# Fitting a nanobody to ribosomal protein bL17

A tyrosine sits midway along a beta strand, an aromatic ring in a stretch that also carries arginine, lysine and methionine. It belongs to our target, large ribosomal subunit protein bL17 from Methylacidiphilum infernorum.

Target sequence: MRHQKRTHKLGRDTQHRSALIANLAKELIEHKRIKTTLIKAKALRPFAEKLITLAKKGTLHARRLVVRKIHSKKAARLLFKEIAPQMQGRIGGYVRIYKMGNRLSDGAKMALIEWTEGQVPVENQKAQKAE

The binder is a nanobody (VHH) that starts as: QLQLVESGGGLVQPGGSLRLSCEASGFPVKHNPLAWYRQAPGKQRELVAFIPRGGGLNYADSVKGRFTISRDNAKNTVYLQMNSLRPEDTAIYYCAKWQSTGGSIVDLYWGKGTPVTVSS

Structure prediction before any mutation:
Amino acid sequence: MRHQKRTHKLGRDTQHRSALIANLAKELIEHKRIKTTLIKAKALRPFAEKLITLAKKGTLHARRLVVRKIHSKKAARLLFKEIAPQMQGRIGGYVRIYKMGNRLSDGAKMALIEWTEGQVPVENQKAQKAE
Amino acid sequence: QLQLVESGGGLVQPGGSLRLSCEASGFPVKHNPLAWYRQAPGKQRELVAFIPRGGGLNYADSVKGRFTISRDNAKNTVYLQMNSLRPEDTAIYYCAKWQSTGGSIVDLYWGKGTPVTVSS
């Protein structure tokens, strides 16, 4: 009983989590800002930041790697053409996670995750630097 | 120092209106995500209204169409206009700001709160 649990759960959990994170990254790219649980937002952050690092290189090889990771040419195109160019002056910190408190239905800790750049007007970007 | 000072709470009859104010010090409201939360006795604080950094207002379903969040950059103040008030809106209302300690995960910084009672 314990052997079956450990072996099967670890393997399936890894594949399931990888697909979930890739889908969340696609949604973040397409919508620029998404609501999800805090746990999922924390798991998404390192994956999304790796995608930006690849997209900043701007090479065909990097684009192919991103398409492989998120399974979407459209999302990869948006990332390379719309999101990554706004990140060229930044090293790291490409996403921000806002803790939003608990969802009333089940108490889950909720969060909003967004790209640090590309969604903020030029005037708002100046105020953000002043902080 | 960072401060959030709420005012404008009080006693109001059902169907009435109140405007809450949150005066901020130590940062400009113009460029910061800001929110109103409320806490009824014995319950957890809940999000009421939210202005994210890039725009796009967000409201709890229970207050949509009745409450409006806004900001006045010249006065460095955030408002919550509450119309068509109901007894279930009775709570302490808190202004909140997300404040980073150097990471990409930001936590809430709370004002002192202002009490609102809706009762006939």

All structures and binding effects here are computed, not measured, and may be mistaken. Each mutant is compared with the parent sequence, meaning the best design so far. Numbering runs sequentially along each chain and follows no antibody scheme.

## 1. Val106Leu

Problem: The starting binder has no reliable pose, so its Val106, in the CDR3 loop, has no contacts to trust. What does leucine do there?

Solution: Predicted affinity increases greatly, and this mutant becomes the parent sequence. Leu106 rests against the target's Arg96 and Tyr98, while its backbone hydrogen-bonds to those of target Ile97 and Lys99, as neighboring strands do. Leucine's longer reach probably helps seat the loop.

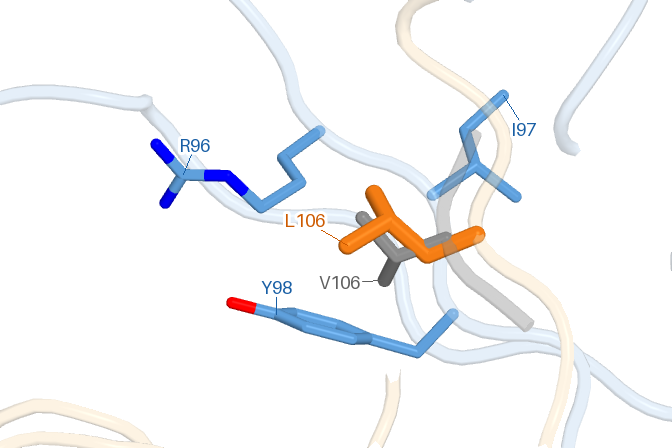
Val106Leu near target Arg96, Ile97 and Tyr98, with the old side chain gray, the new one orange and target residues blue. Dashes in these pictures mark polar contacts in a single prediction; only those that persist from model to model count as bonds in the text.

## 2. Lys30Arg and Pro52Glu

Problem: The binder's Lys30, in CDR1, has no consistent partner, while Pro52 in CDR2 leans on target Arg33. What if they become arginine and glutamate?

Solution: The predicted effect is strongly negative, and no dependable pose remains. Losing the proline contact may matter, but the two mutations cannot be separated.

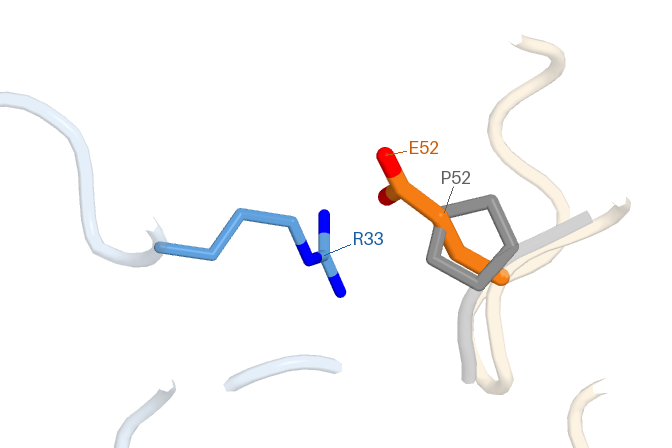
Pro52Glu overlaid on the parent's pose, beside target Arg33.

## 3. Asp107Gln

Problem: Binder Asp107 lies against target Lys99 and forms a salt bridge with it. How does neutral glutamine compare?

Solution: The modelled interaction gets weaker. Glutamine still touches Lys99, but the salt bridge goes, as does a hydrogen bond from binder Asn58 to target Lys35. The missing negative charge is the likely cost.

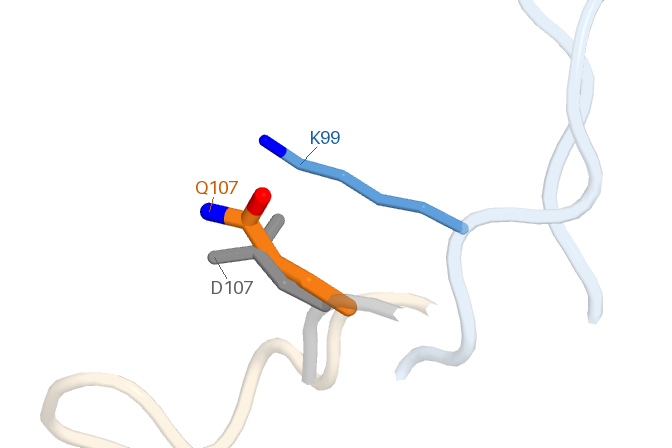
Asp107Gln beside target Lys99.

## 4. His31Asn and Trp98Ala

Problem: Binder His31 makes no lasting contact. Binder Trp98, in CDR3, touches the target's Tyr98 and Met100 and hydrogen-bonds to its Lys99 backbone. What happens with asparagine and alanine, respectively?

Solution: This mutant comes out far behind in the prediction, without a clear pose. Removing the large tryptophan ring is the probable cause, though His31Asn may contribute.

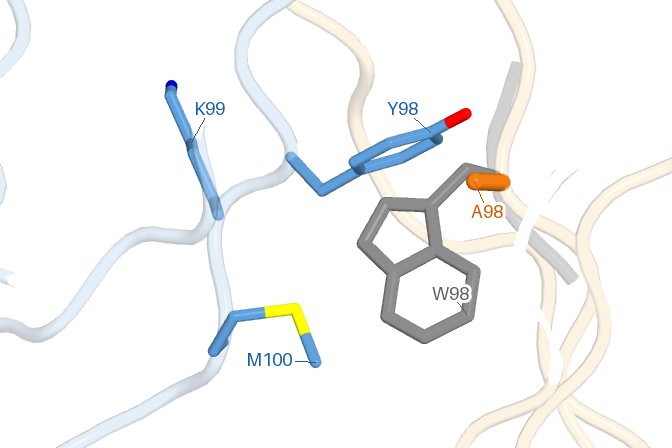
Trp98Ala with target Tyr98, Lys99 and Met100.

## 5. Pro52Ser

Problem: The ring of binder Pro52 meets target Arg33. How does a small, polar serine fare in its place?

Solution: Predicted affinity decreases. Serine hydrogen-bonds to Arg33, while binder Asn58 loses its bond to target Lys35. Proline's packing and stiffness may be worth more than the new polar contact.

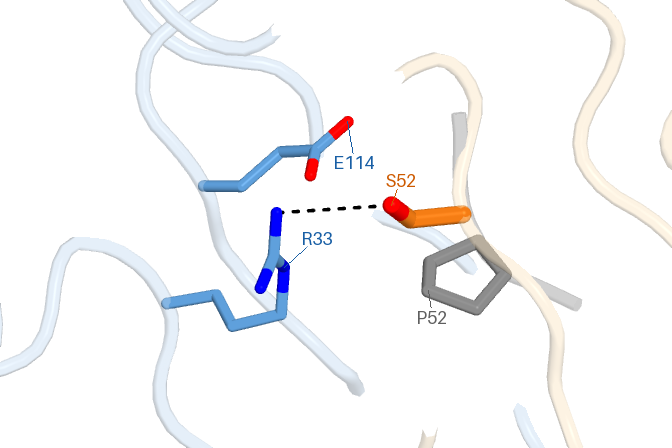
Pro52Ser near target Arg33 and Glu114.

## 6. Trp98Tyr

Problem: Binder Trp98 spans the target's Tyr98 and Met100. What does a different aromatic, tyrosine, do here?

Solution: The predicted effect is negative. The new ring touches target Tyr98 and Lys99 and keeps the backbone hydrogen bond, but leaves Met100. The pose shifts: binder Arg71 gains a salt bridge to target Glu123, while binder Tyr37 loses its bond to the Met100 backbone. The smaller ring seems to cover this patch less well.

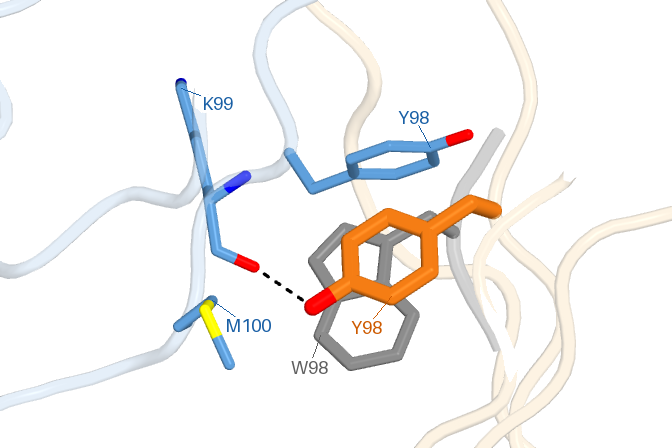
Trp98Tyr against target Tyr98, Lys99 and Met100.

## 7. Arg53Asn

Problem: Binder Arg53, in CDR2, hydrogen-bonds to the backbone of target Thr116 but sits near another positive charge, target Arg96. What follows from an uncharged asparagine?

Solution: The mutant comes out behind in the prediction. Asn53 makes a backbone hydrogen bond to target Arg33, but the Thr116 bond disappears, along with the link from binder Asn58 to target Lys35. Easing the repulsion apparently does not repay what arginine provides.

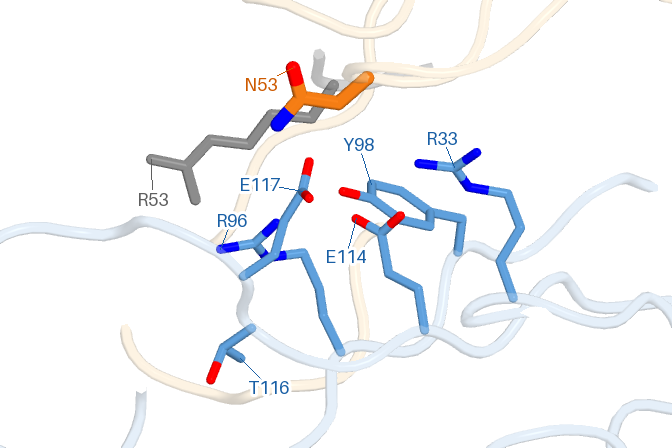
Arg53Asn among target Arg33, Arg96, Tyr98 and Thr116.

## 8. Arg53His

Problem: Does histidine suit the spot where binder Arg53 meets target Thr116 and Arg96?

Solution: The modelled interaction gets much weaker. Histidine contacts and hydrogen-bonds to Arg96, and its backbone bonds to target Tyr98. The Thr116 bond is again missing, but the contacts do not explain so large a drop.

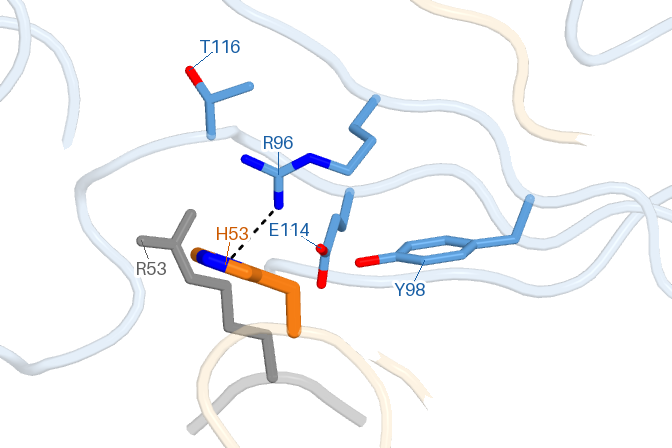
Arg53His with target Arg96, Tyr98, Glu114 and Thr116.

## 9. Arg53Gln

Problem: Binder Arg53 reaches the target's Thr116 backbone with a long side chain. What about glutamine, one carbon longer than asparagine?

Solution: Predicted affinity decreases sharply. Glutamine hydrogen-bonds to target Arg96, and the pose moves. All three replacements give up Thr116, suggesting that arginine's reach matters in this parent sequence.

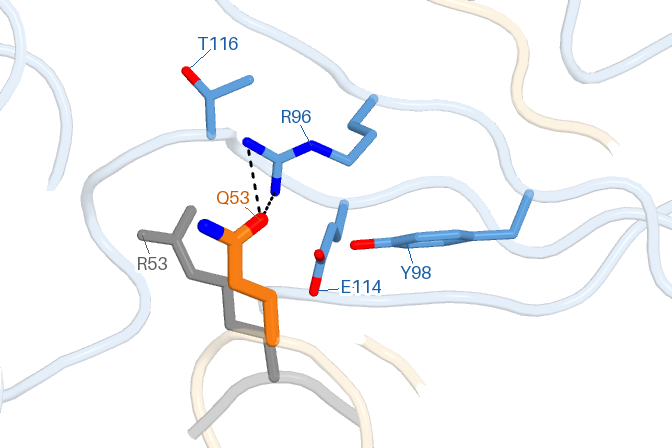
Arg53Gln with target Arg96, Tyr98, Glu114 and Thr116.

## 10. Pro52Glu and Gly54Thr

Problem: Binder Pro52 rests on target Arg33, and binder Gly54 grazes target Gln119 and Val120. How does CDR2 respond to glutamate and threonine at these positions?

Solution: The predicted effect is heavily negative, and the binder's placement becomes uncertain. Proline and glycine both have unusual backbone preferences, so either mutation could distort the loop.

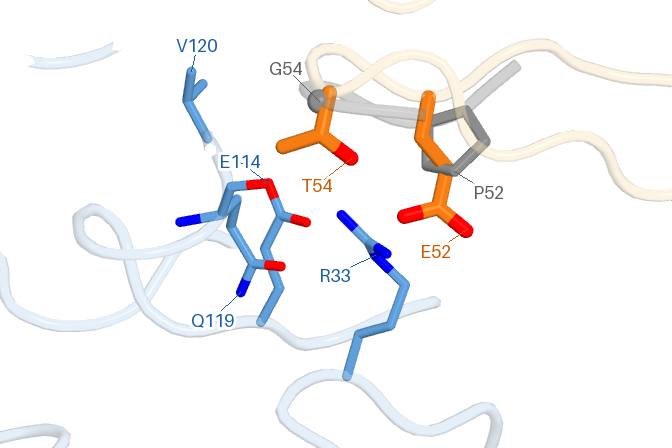
Pro52Glu and Gly54Thr overlaid on the parent's pose, near target Arg33, Gln119 and Val120.

## 11. Pro52Trp and Leu108Asp

Problem: Binder Pro52 contacts target Arg33, while Leu108 in CDR3 just brushes target Lys99. What do a bulky tryptophan and an acidic aspartate bring?

Solution: The pair lands far behind in the prediction. The binder docks differently, with Trp52 on target Lys35, Met100 and Leu112, and Asp108 forming salt bridges to target Lys32 and Arg33. These attractive contacts presumably fail to compensate for the abandoned arrangement.

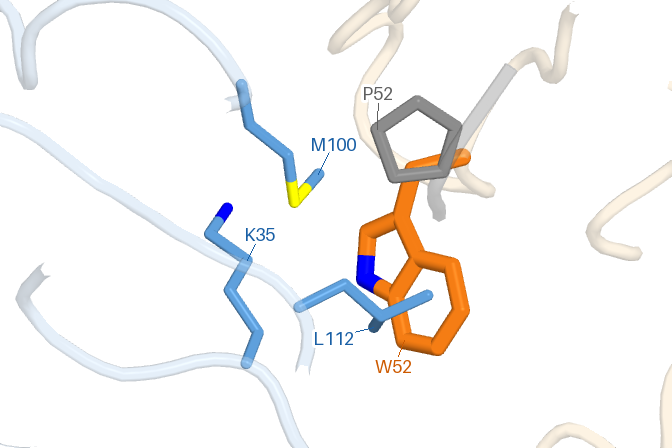
Pro52Trp near target Lys35, Met100 and Leu112, with the parent binder overlaid on the mutant's pose.

## 12. Phe50Asn

Problem: Phe50 in the binder's CDR2 sits against target Met100 and Leu112. How does asparagine perform there?

Solution: A much weaker modelled interaction results, with no convincing pose. A small amide is probably a poor partner for these two hydrophobic side chains.

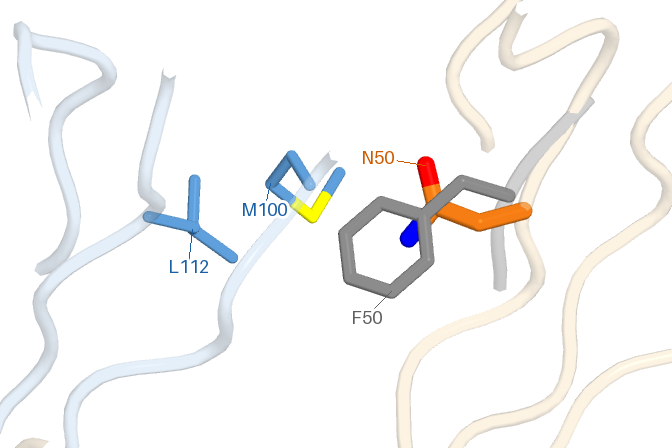
Phe50Asn overlaid on the parent's pose, beside target Met100 and Leu112.

## 13. Trp98Asp

Problem: Binder Trp98 covers target Tyr98 and Met100, on either side of the positive Lys99. What does aspartate do here?

Solution: Predicted affinity decreases steeply, and the pose is unresolved. Together with the tyrosine mutant, this suggests that the position needs broad aromatic surface more than a complementary charge.

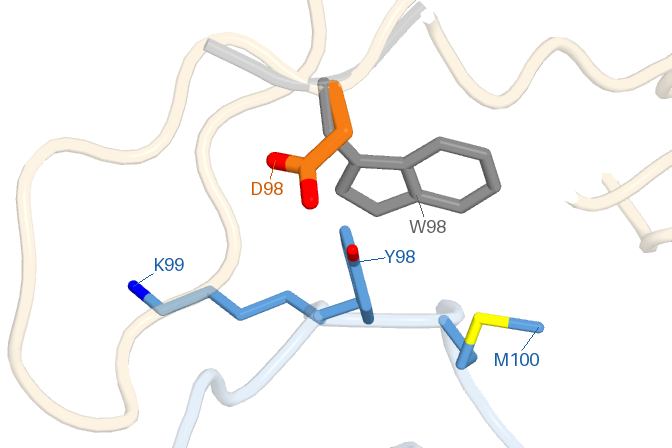
Trp98Asp overlaid on the parent's pose, with target Tyr98, Lys99 and Met100.

## 14. Trp98Tyr and Ser104Gly

Problem: Binder Ser104 hydrogen-bonds to target Arg45 and pairs backbones with target Ile97. What if it becomes glycine while binder Trp98, on target Tyr98 and Met100, becomes tyrosine?

Solution: The predicted effect is negative, as with Trp98Tyr alone. Glycine keeps the backbone pairing but loses Arg45. The pose shifts and the tyrosine again misses Met100, which may be enough to explain the result.

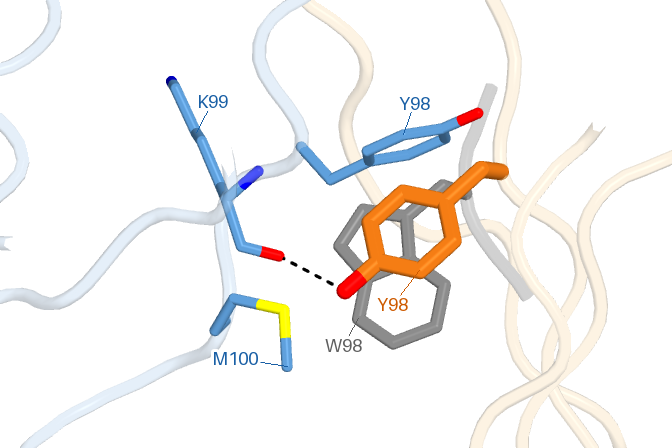
Trp98Tyr in the double mutant, with target Tyr98, Lys99 and Met100.

## 15. Gly54Glu and Asp107Ile

Problem: Binder Gly54 lightly touches target Gln119 and Val120, and binder Asp107 pairs with the charge of target Lys99. How do glutamate and isoleucine, respectively, compare?

Solution: The modelled interaction gets far weaker, leaving no trustworthy pose. Isoleucine cannot form the salt bridge and glutamate may strain CDR2, so either could be responsible.

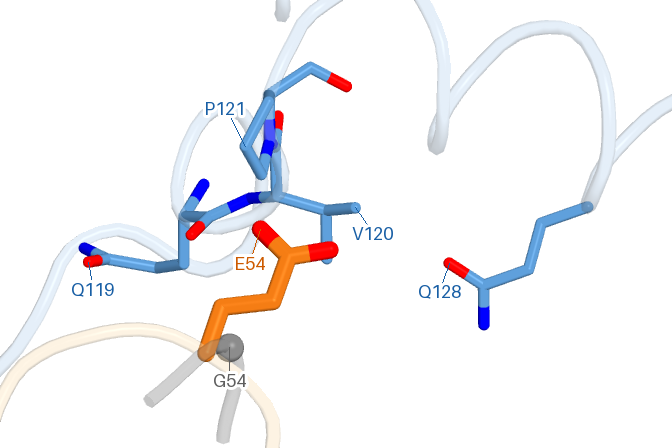
Gly54Glu overlaid on the parent's pose, near target Gln119, Val120, Pro121 and Gln128.

## 16. Leu106Lys

Problem: Binder Leu106 nestles against target Arg96 and Tyr98, its backbone paired with their strand. What does lysine change?

Solution: There is a large decrease in predicted affinity, and no settled pose. Lysine probably brings an unwelcome positive charge toward Arg96. Since valine also fares poorly, both size and hydrophobicity seem to count.

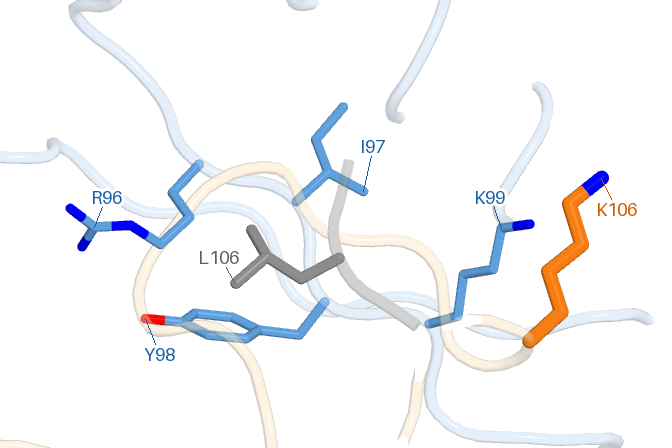
Leu106Lys overlaid on the parent's pose, along target Arg96, Ile97, Tyr98 and Lys99.

## 17. Asn58Leu

Problem: Asn58 in the binder's CDR2 hydrogen-bonds to target Lys35. What happens with leucine, similar in size but nonpolar?

Solution: The modelled interaction gets stronger, and this mutant becomes the parent sequence. Leu58 only skims target Met100 and Leu112, but the pose shifts, bringing binder Phe50 onto target Tyr98 and binder Ile51 and Pro52 onto target Val122. The gain likely comes from this wider repacking.

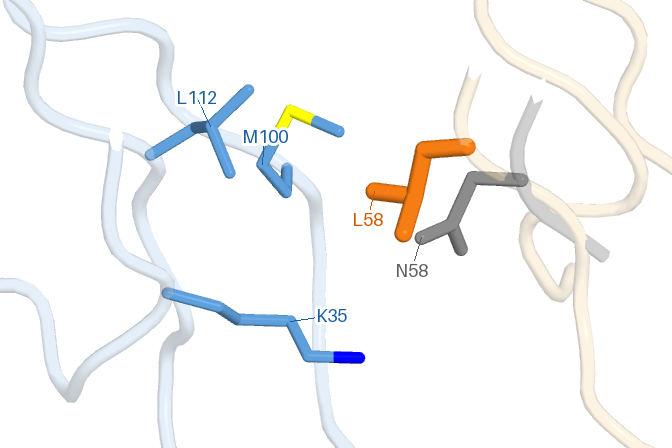
Asn58Leu with target Lys35, Met100 and Leu112.

## 18. Pro33Ala and Asp107Glu

Problem: Binder Pro33, in CDR1, touches target Tyr98, and binder Asp107 makes its salt bridge to target Lys99. What do alanine and glutamate do in their places?

Solution: The mutant comes out ahead in the prediction, and both mutations are kept. Ala33 still meets Tyr98, and Glu107 retains the contact and salt bridge with Lys99. These unchanged partners do not explain the gain, and neither mutation can be credited alone.

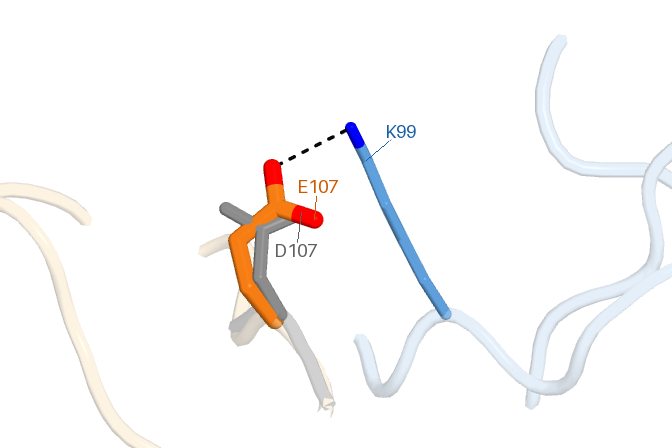
Asp107Glu beside target Lys99.

## What this target wants

The best design carries Pro33Ala, Asn58Leu, Val106Leu and Asp107Glu. It is far ahead of the start in the prediction, with a confidently modelled interface.

Final sequence: QLQLVESGGGLVQPGGSLRLSCEASGFPVKHNALAWYRQAPGKQRELVAFIPRGGGLLYADSVKGRFTISRDNAKNTVYLQMNSLRPEDTAIYYCAKWQSTGGSILELYWGKGTPVTVSS

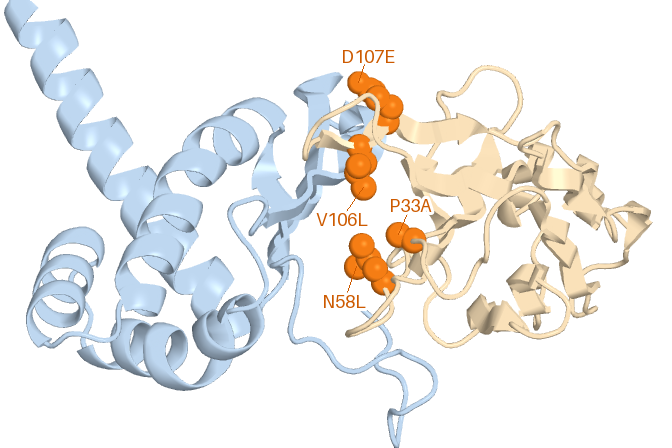
The whole final complex, with the target pale blue, the binder pale orange and side chains that differ from the start as orange spheres.

The predictions favor a CDR3 that runs alongside the target's strand, with binder Ser104 and Leu106 pairing backbones with it. The preferred binder side chains are leucine at 106 against target Arg96 and Tyr98, tryptophan at 98 across target Tyr98 and Met100, and an acid at 107 for target Lys99.

In CDR2, they favor an aromatic Phe50 and a nonpolar Leu58, both finishing against target Leu112, and Pro52 against target Arg33 and Val122. Binder Arg53 is preferred over every replacement tried, although in the final pose it pairs backbones with target Val122 and no longer bonds to Thr116.

The predictions argue against shrinking the binder's aromatics at 50 and 98, putting a positive charge at 106, neutralizing 107 or replacing Pro52. Although the site is rich in arginine and lysine, a new hydrogen bond or salt bridge appears to be a poor trade for close packing around the target's Tyr98 and Met100.